Fitting a nanobody to a DtxR family repressor

A protein surface that mixes oily side chains with charged ones sets a binder two tasks: cover the nonpolar patches closely, and offer partners to the polar groups that lose their water along the way. The site here, on a DtxR family iron (metal) dependent repressor from Sharpea, is such a surface. It is mostly helical, with leucine, methionine and aromatic rings lying among lysine, glutamate and glutamine.

The target sequence: MEERHLTESEEDYLESVLMITKEKGVCHSVDIVNHLQHRKSSVSVALSKLEEKGYLRKEGRDIILSDAGMKAAMHVYERHLFFKNTLMELGIDENQAEEEACAIEHDISDDTFRRIQARVQELRGEQ

The starting binder, a 121-residue nanobody: QVQLQESGGGLVQAGGSLRLSCAASRSFSDVFFINWYRQPPGMQRELVATIIGRSTTTYADSVKGRFTISRDRARNTVYLQMNSLKPEDTGVYYCNAEEFNGAEPKFEDYWGQGTQVTVSS

Predicted complex (target, then binder):
Amino acid sequence: MEERHLTESEEDYLESVLMITKEKGVCHSVDIVNHLQHRKSSVSVALSKLEEKGYLRKEGRDIILSDAGMKAAMHVYERHLFFKNTLMELGIDENQAEEEACAIEHDISDDTFRRIQARVQELRGEQ
Amino acid sequence: QVQLQESGGGLVQAGGSLRLSCAASRSFSDVFFINWYRQPPGMQRELVATIIGRSTTTYADSVKGRFTISRDRARNTVYLQMNSLKPEDTGVYYCNAEEFNGAEPKFEDYWGQGTQVTVSS
């Protein structure tokens, strides 16, 4: 199987770029520093490695997801929101749901995620 | 460019149901957000429901359990099933799509013209 595995940290960075771009229209490294609360030097290293892997590019100060980067970021974001919202519906407070969604979203296969998602949607009456 | 067209609005009694449709002029990229907004009389437009990515859905608290957003990928159409309608659900309902274009570092917004939903007591 030829696919590039992204680390949990790398997925979080890509998701952050997506969320910031959606919210602000543009993403700069300082936005990521503020969003993830990581050191500026750590953010710089992570962005350079993701650029080298082809998931994003830098144009001046702008950090821009590639098509591959957007696909990876959306995959993580979709899982994140699904688990966070599902946990909150079960009565878990938002902070705990956020923390636990982050932990779960990286550790399950896509097949498992889709099966869970389909079953939950059925129980909610969504189709 | 994407053109969106809503349909399915109308007059319905409280407790009734309607299904809104939003037809898109073409298939989107792999990454997009499709939203339903509504604008009650004399009020600002508010988000009602969203599909994110393949099939993840979110809802405003005021409509959870009553409204269901869904899509038919083959028809490039998104639906909003609205059950147990209340007079406060009255308003113009808008379909909105957000598409990412890698050539420009931003999401592009597309809006339909809106469809009127009126819920009488």

Residues are numbered sequentially along each chain, not by an antibody scheme, and CDR1, CDR2 and CDR3 are the nanobody's binding loops. All structures and binding changes here are computed, not measured. Each step makes a mutation in the incumbent, the best design so far, and is judged against it.

1. P105I replaces the binder's Pro105, a CDR3 residue that rests against target Ile64. Once the mutation is made, the predicted interaction with the target is undermined, and the starting design stays. The variant cannot be placed on the target with confidence, so its contacts are unknown. Isoleucine is also nonpolar, which suggests that what is missed is proline's compact ring or its restraint on the backbone.

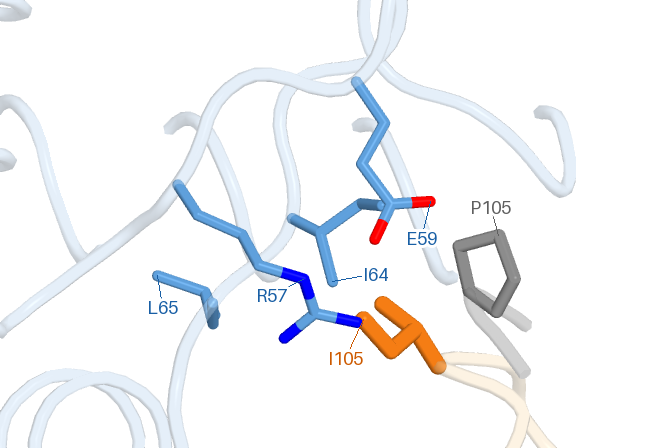
P105I laid onto the earlier design's pose, with the old side chain gray, the new one orange, and target Arg57, Glu59, Ile64 and Leu65 blue. Throughout, dashed lines are the polar contacts of just the one model drawn; some don't hold up in repeat predictions, and the text doesn't count them.

2. F32W enlarges the binder's Phe32 in CDR1, which only grazes target Met74. The mutant is predicted to bind more avidly than the incumbent and takes its place. Trp32 still hardly reaches Met74, but binder Val31 now packs against target Lys71, and binder Phe100 against target Leu65. The benefit seems indirect, perhaps because the larger ring shifts how the loops settle.

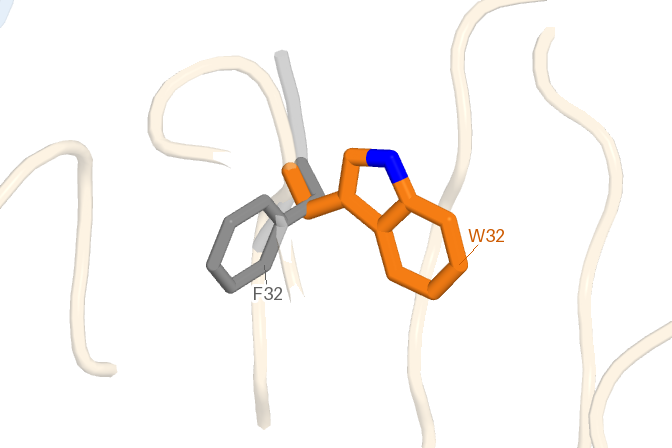
F32W, with no target residue close enough to be drawn.

3. The binder is changed by D30N, which removes the charge from Asp30, a CDR1 residue in glancing contact with target Met74. What follows for predicted binding is impairment, so Asp30 stays. Asn30 has no stable contact with the target. Binder Trp32 now leans on Met74, but binder Val31 leaves target Lys71, and binder Thr56 loses its hydrogen bond to the backbone of target Glu78. The aspartate may help set the binder's overall seating.

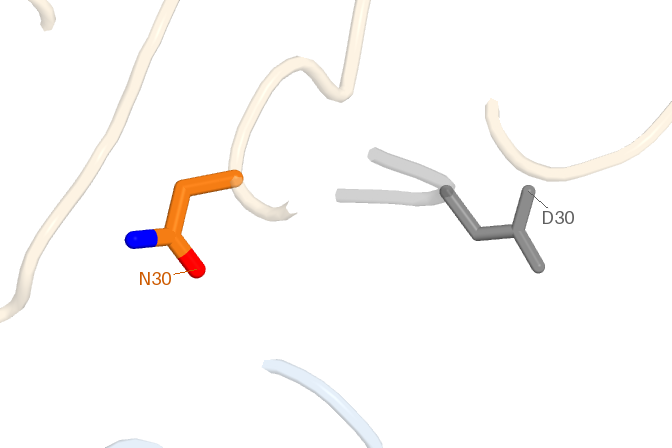
D30N, with the old binder laid onto the new pose and no target residue near enough to be drawn.

4. T56V swaps a hydroxyl for a methyl group in CDR2. The binder's Thr56 hydrogen bonds to target Glu78 and Gln117 while packing against Glu78, Leu81 and Phe82. The computed verdict is that the mutation destabilizes binding, and it is dropped. Val56 keeps only the packing on Glu78, and binder Arg54 loses its contact with target Arg114. Since valine is nearly the same shape as threonine, the hydroxyl is probably what holds this residue in place.

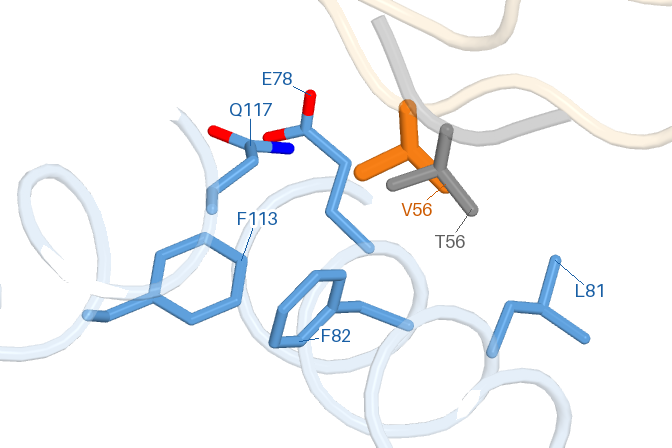
T56V with target Glu78, Leu81, Phe82, Phe113 and Gln117.

5. S55H alters the neighboring binder residue, Ser55, which hydrogen bonds to target Gln117 and, through its backbone, to Glu78 and Gln121. Relative to the incumbent, the mutation weakens the modelled association and is not kept. No reliable pose emerges. A histidine ring may be too bulky for a close polar network that accommodates serine's small hydroxyl.

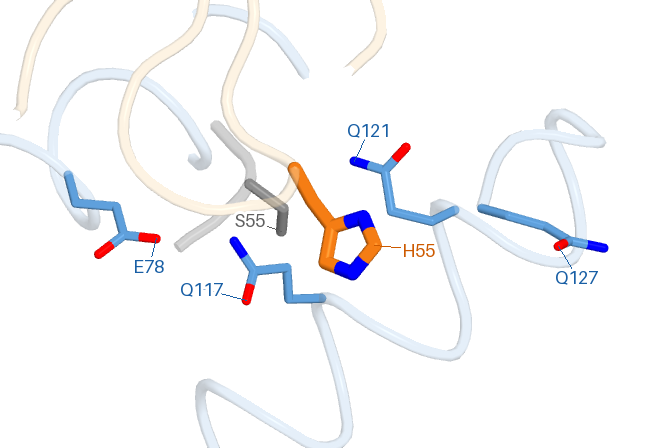
S55H with target Glu78, Gln117, Gln121 and Gln127.

6. F100K puts lysine in place of the binder's Phe100, whose ring extends from CDR3 onto target Leu65 and Met70. Once this is done, the predicted interaction is severely undermined, and the incumbent stands. The complex is too uncertain for its contacts to be read. Most likely a flexible, charged chain is a poor substitute for a broad nonpolar face on this greasy patch.

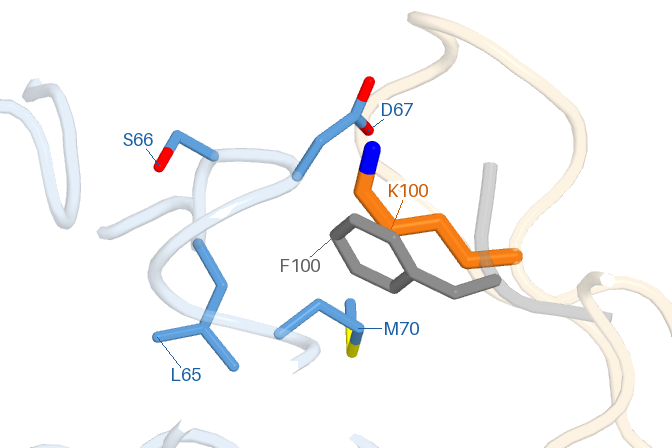
F100K with target Leu65, Ser66, Asp67 and Met70.

7. F107V shrinks another CDR3 ring, the binder's Phe107, which lies against target Leu18, Thr21, Lys22 and Met70. The mutant is expected to bind far less avidly than the incumbent and is set aside. It has no dependable placement on the target. Phenylalanine spans residues from separate helices, and valine is probably too short to bridge them.

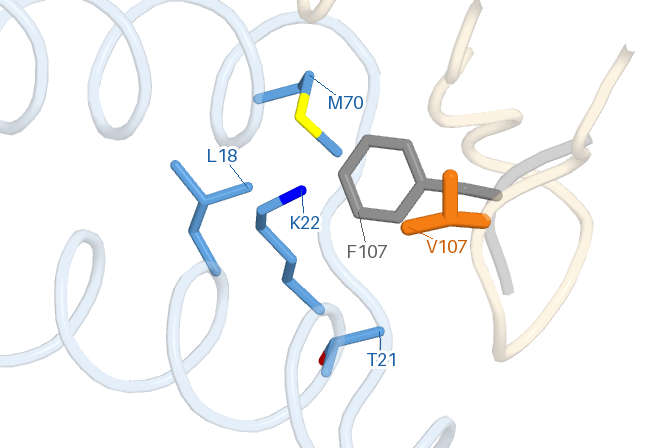
F107V with target Leu18, Thr21, Lys22 and Met70.

8. The binder is changed by G53L, which adds a side chain at Gly53 in CDR2, where the loop just brushes target Met74 and Glu78. What follows is a large predicted impairment, so glycine remains. The variant's position is unresolved. Leucine may find no room here, or the loop may need a backbone bend that glycine adopts more easily. A light contact does not always mean there is space to fill.

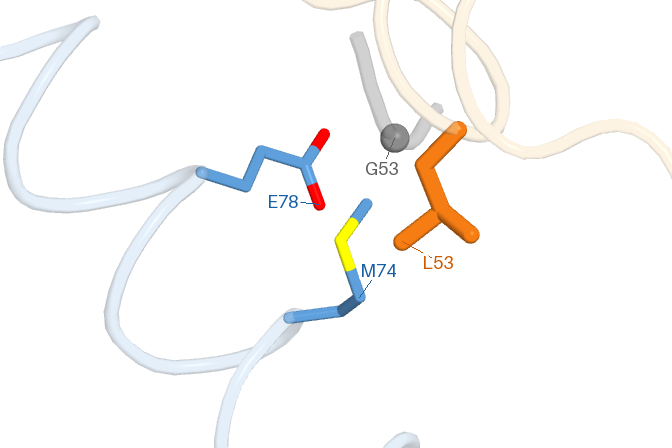
G53L with target Met74 and Glu78.

9. P105V puts a small branched side chain where the binder's Pro105 meets target Ile64. The predicted verdict is strongly destabilizing for binding, and the incumbent is unchanged. No trustworthy pose is found. Valine is close to proline in size, so taken with the isoleucine result, this points toward loop shape more than bulk.

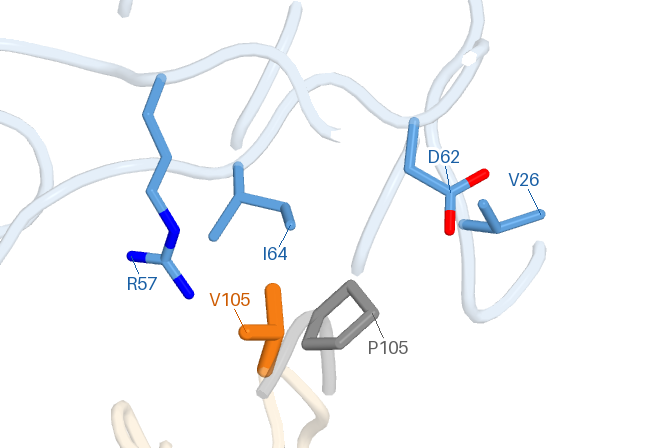
P105V with target Val26, Arg57, Asp62 and Ile64.

10. E98R reverses the charge of the binder's Glu98, a CDR3 residue that forms a salt bridge with target Lys22. Relative to the incumbent, it greatly weakens the predicted association and is discarded. The new contacts cannot be assigned, but chemistry offers a likely cause: the salt bridge is no longer possible, and a positive group would face a positive lysine.

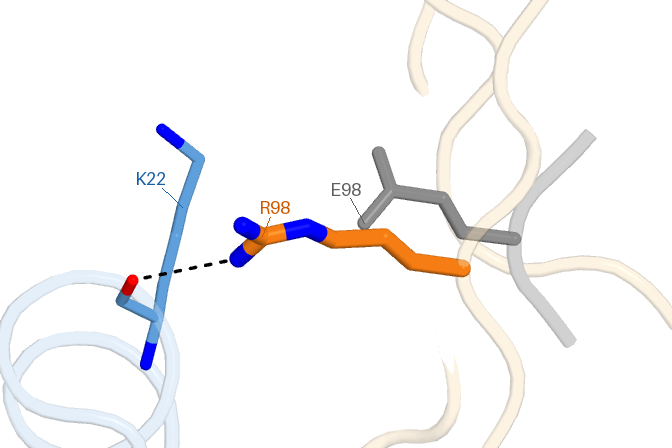
E98R with target Lys22.

11. P105L gives the binder a leucine in place of Pro105, the partner of target Ile64. Once the mutation is made, the computed interaction is badly undermined, and proline is retained. The binding geometry is again uncertain. Leucine branches farther from the backbone than isoleucine or valine, yet none of them can stand in for proline, which supports the idea that its ring shapes CDR3.

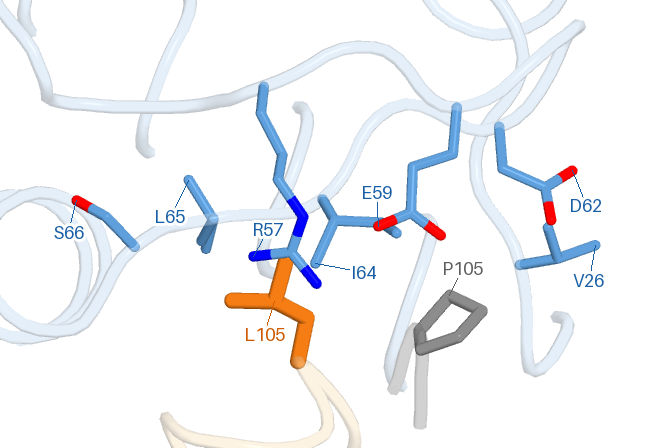
P105L laid onto the earlier design's pose, with target residues including Arg57, Ile64 and Leu65.

12. E98W trades the binder's Glu98, paired with target Lys22, for a large neutral aromatic. The mutant is predicted to bind much less avidly than the incumbent, which stays. No convincing arrangement of the complex results. Tryptophan can in principle stack against lysine, but apparently that is no compensation here. Losing the carboxylate could explain both this result and the arginine one, though both replacements also add bulk.

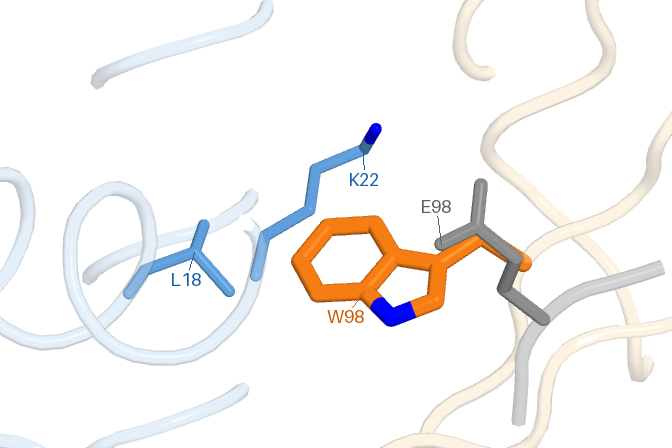
E98W with target Leu18 and Lys22.

13. The binder is changed by F100L, which offers target Leu65 and Met70 a smaller nonpolar partner than Phe100. What follows for modelled binding is impairment, and the mutation is left behind. Leu100 still touches both residues. Elsewhere, binder Ile52 gains packing on target Glu78, while binder Thr56 loses its hydrogen bond to that residue's backbone. The loss is milder than with lysine, suggesting that leucine has suitable chemistry but covers the patch less fully than a ring.

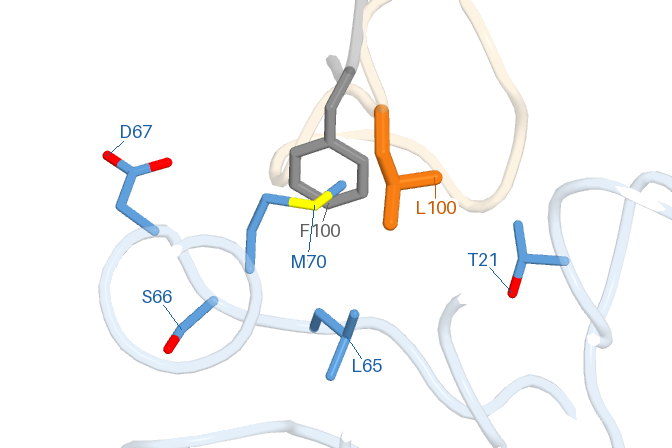
F100L with target Thr21, Leu65, Ser66, Asp67 and Met70.

14. F100T places a short, partly polar side chain where the binder's Phe100 covers target Leu65 and Met70. The computed verdict is sharply destabilizing for binding, so phenylalanine stays. This variant cannot be positioned reliably. Alongside lysine and leucine, threonine suggests that the position needs both size and nonpolar character.

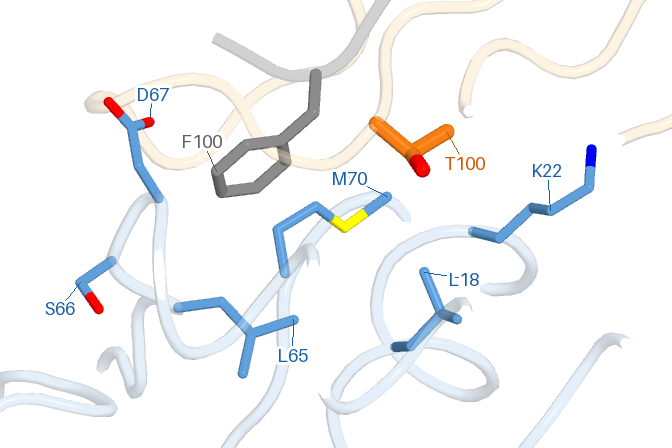
F100T laid onto the earlier design's pose, with target residues including Leu65, Asp67 and Met70.

15. F33Y adds a hydroxyl to the binder's Phe33, a CDR1 ring nestled among target Lys22, Met74 and Tyr77. Relative to the incumbent, it weakens the predicted association and is not carried forward. The pose is too doubtful to show where the hydroxyl goes. It may crowd its neighbors, or become buried without a hydrogen bond to repay the loss of water.

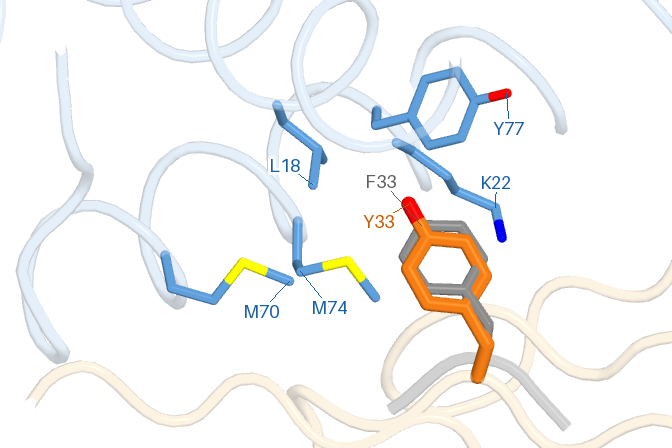
F33Y with target Leu18, Lys22, Met70, Met74 and Tyr77.

16. G102A adds a methyl group to the binder's Gly102 in CDR3, whose backbone hydrogen bonds to target Arg57. Once the mutation is made, the predicted interaction is greatly strengthened, and this variant becomes the incumbent. Ala102 keeps the backbone bond, and binder Phe100 now also reaches target Thr21 and Ile64. Alanine allows fewer backbone conformations than glycine, so it may steady the loop in a shape that seats Phe100 better.

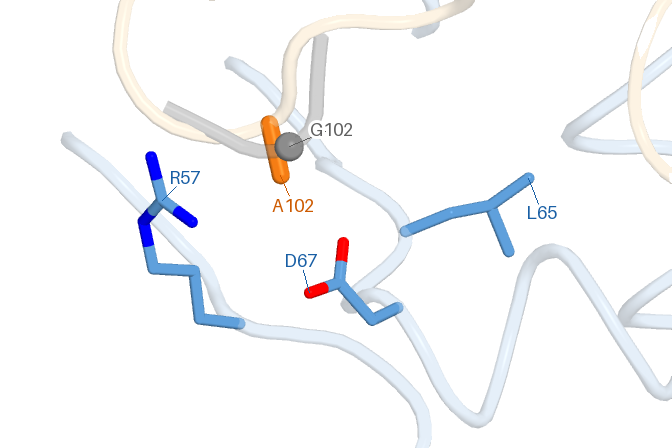
G102A with target Arg57, Leu65 and Asp67.

The best design overall carries F32W and G102A. It is predicted to bind far better than the starting nanobody, although confidence in its modelled interface is only moderate.

Its sequence: QVQLQESGGGLVQAGGSLRLSCAASRSFSDVWFINWYRQPPGMQRELVATIIGRSTTTYADSVKGRFTISRDRARNTVYLQMNSLKPEDTGVYYCNAEEFNAAEPKFEDYWGQGTQVTVSS

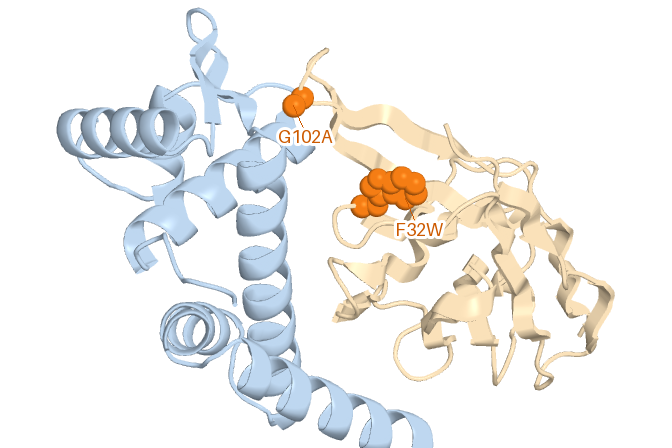
The whole final complex, with the target pale blue, the binder pale orange, and the side chains that differ from the start as orange spheres.

What does this target want from a binder? The predictions favor broad nonpolar rings over its greasy surface: binder Phe33 against target Lys22, Met74 and Tyr77, binder Phe100 against target Thr21, Ile64, Leu65 and Met70, and binder Phe107 against target Leu18, Thr21, Lys22 and Met70. They also favor matched polar partners, with an acid at binder position 98 for target Lys22, and small hydroxyl side chains at binder positions 55 and 56 for the region around target Glu78 and Gln117.

Loop shape appears to matter too. In the binder, the predictions prefer Asp30, Trp32, Gly53, Ala102 and Pro105, and both gains come with new packing by residues other than the one mutated. They argue against shrinking the contact rings or making them more polar, giving up the salt bridge or the Thr56 hydroxyl, neutralizing Asp30, adding bulk at positions 53 and 55, and exchanging Pro105 for a branched nonpolar side chain.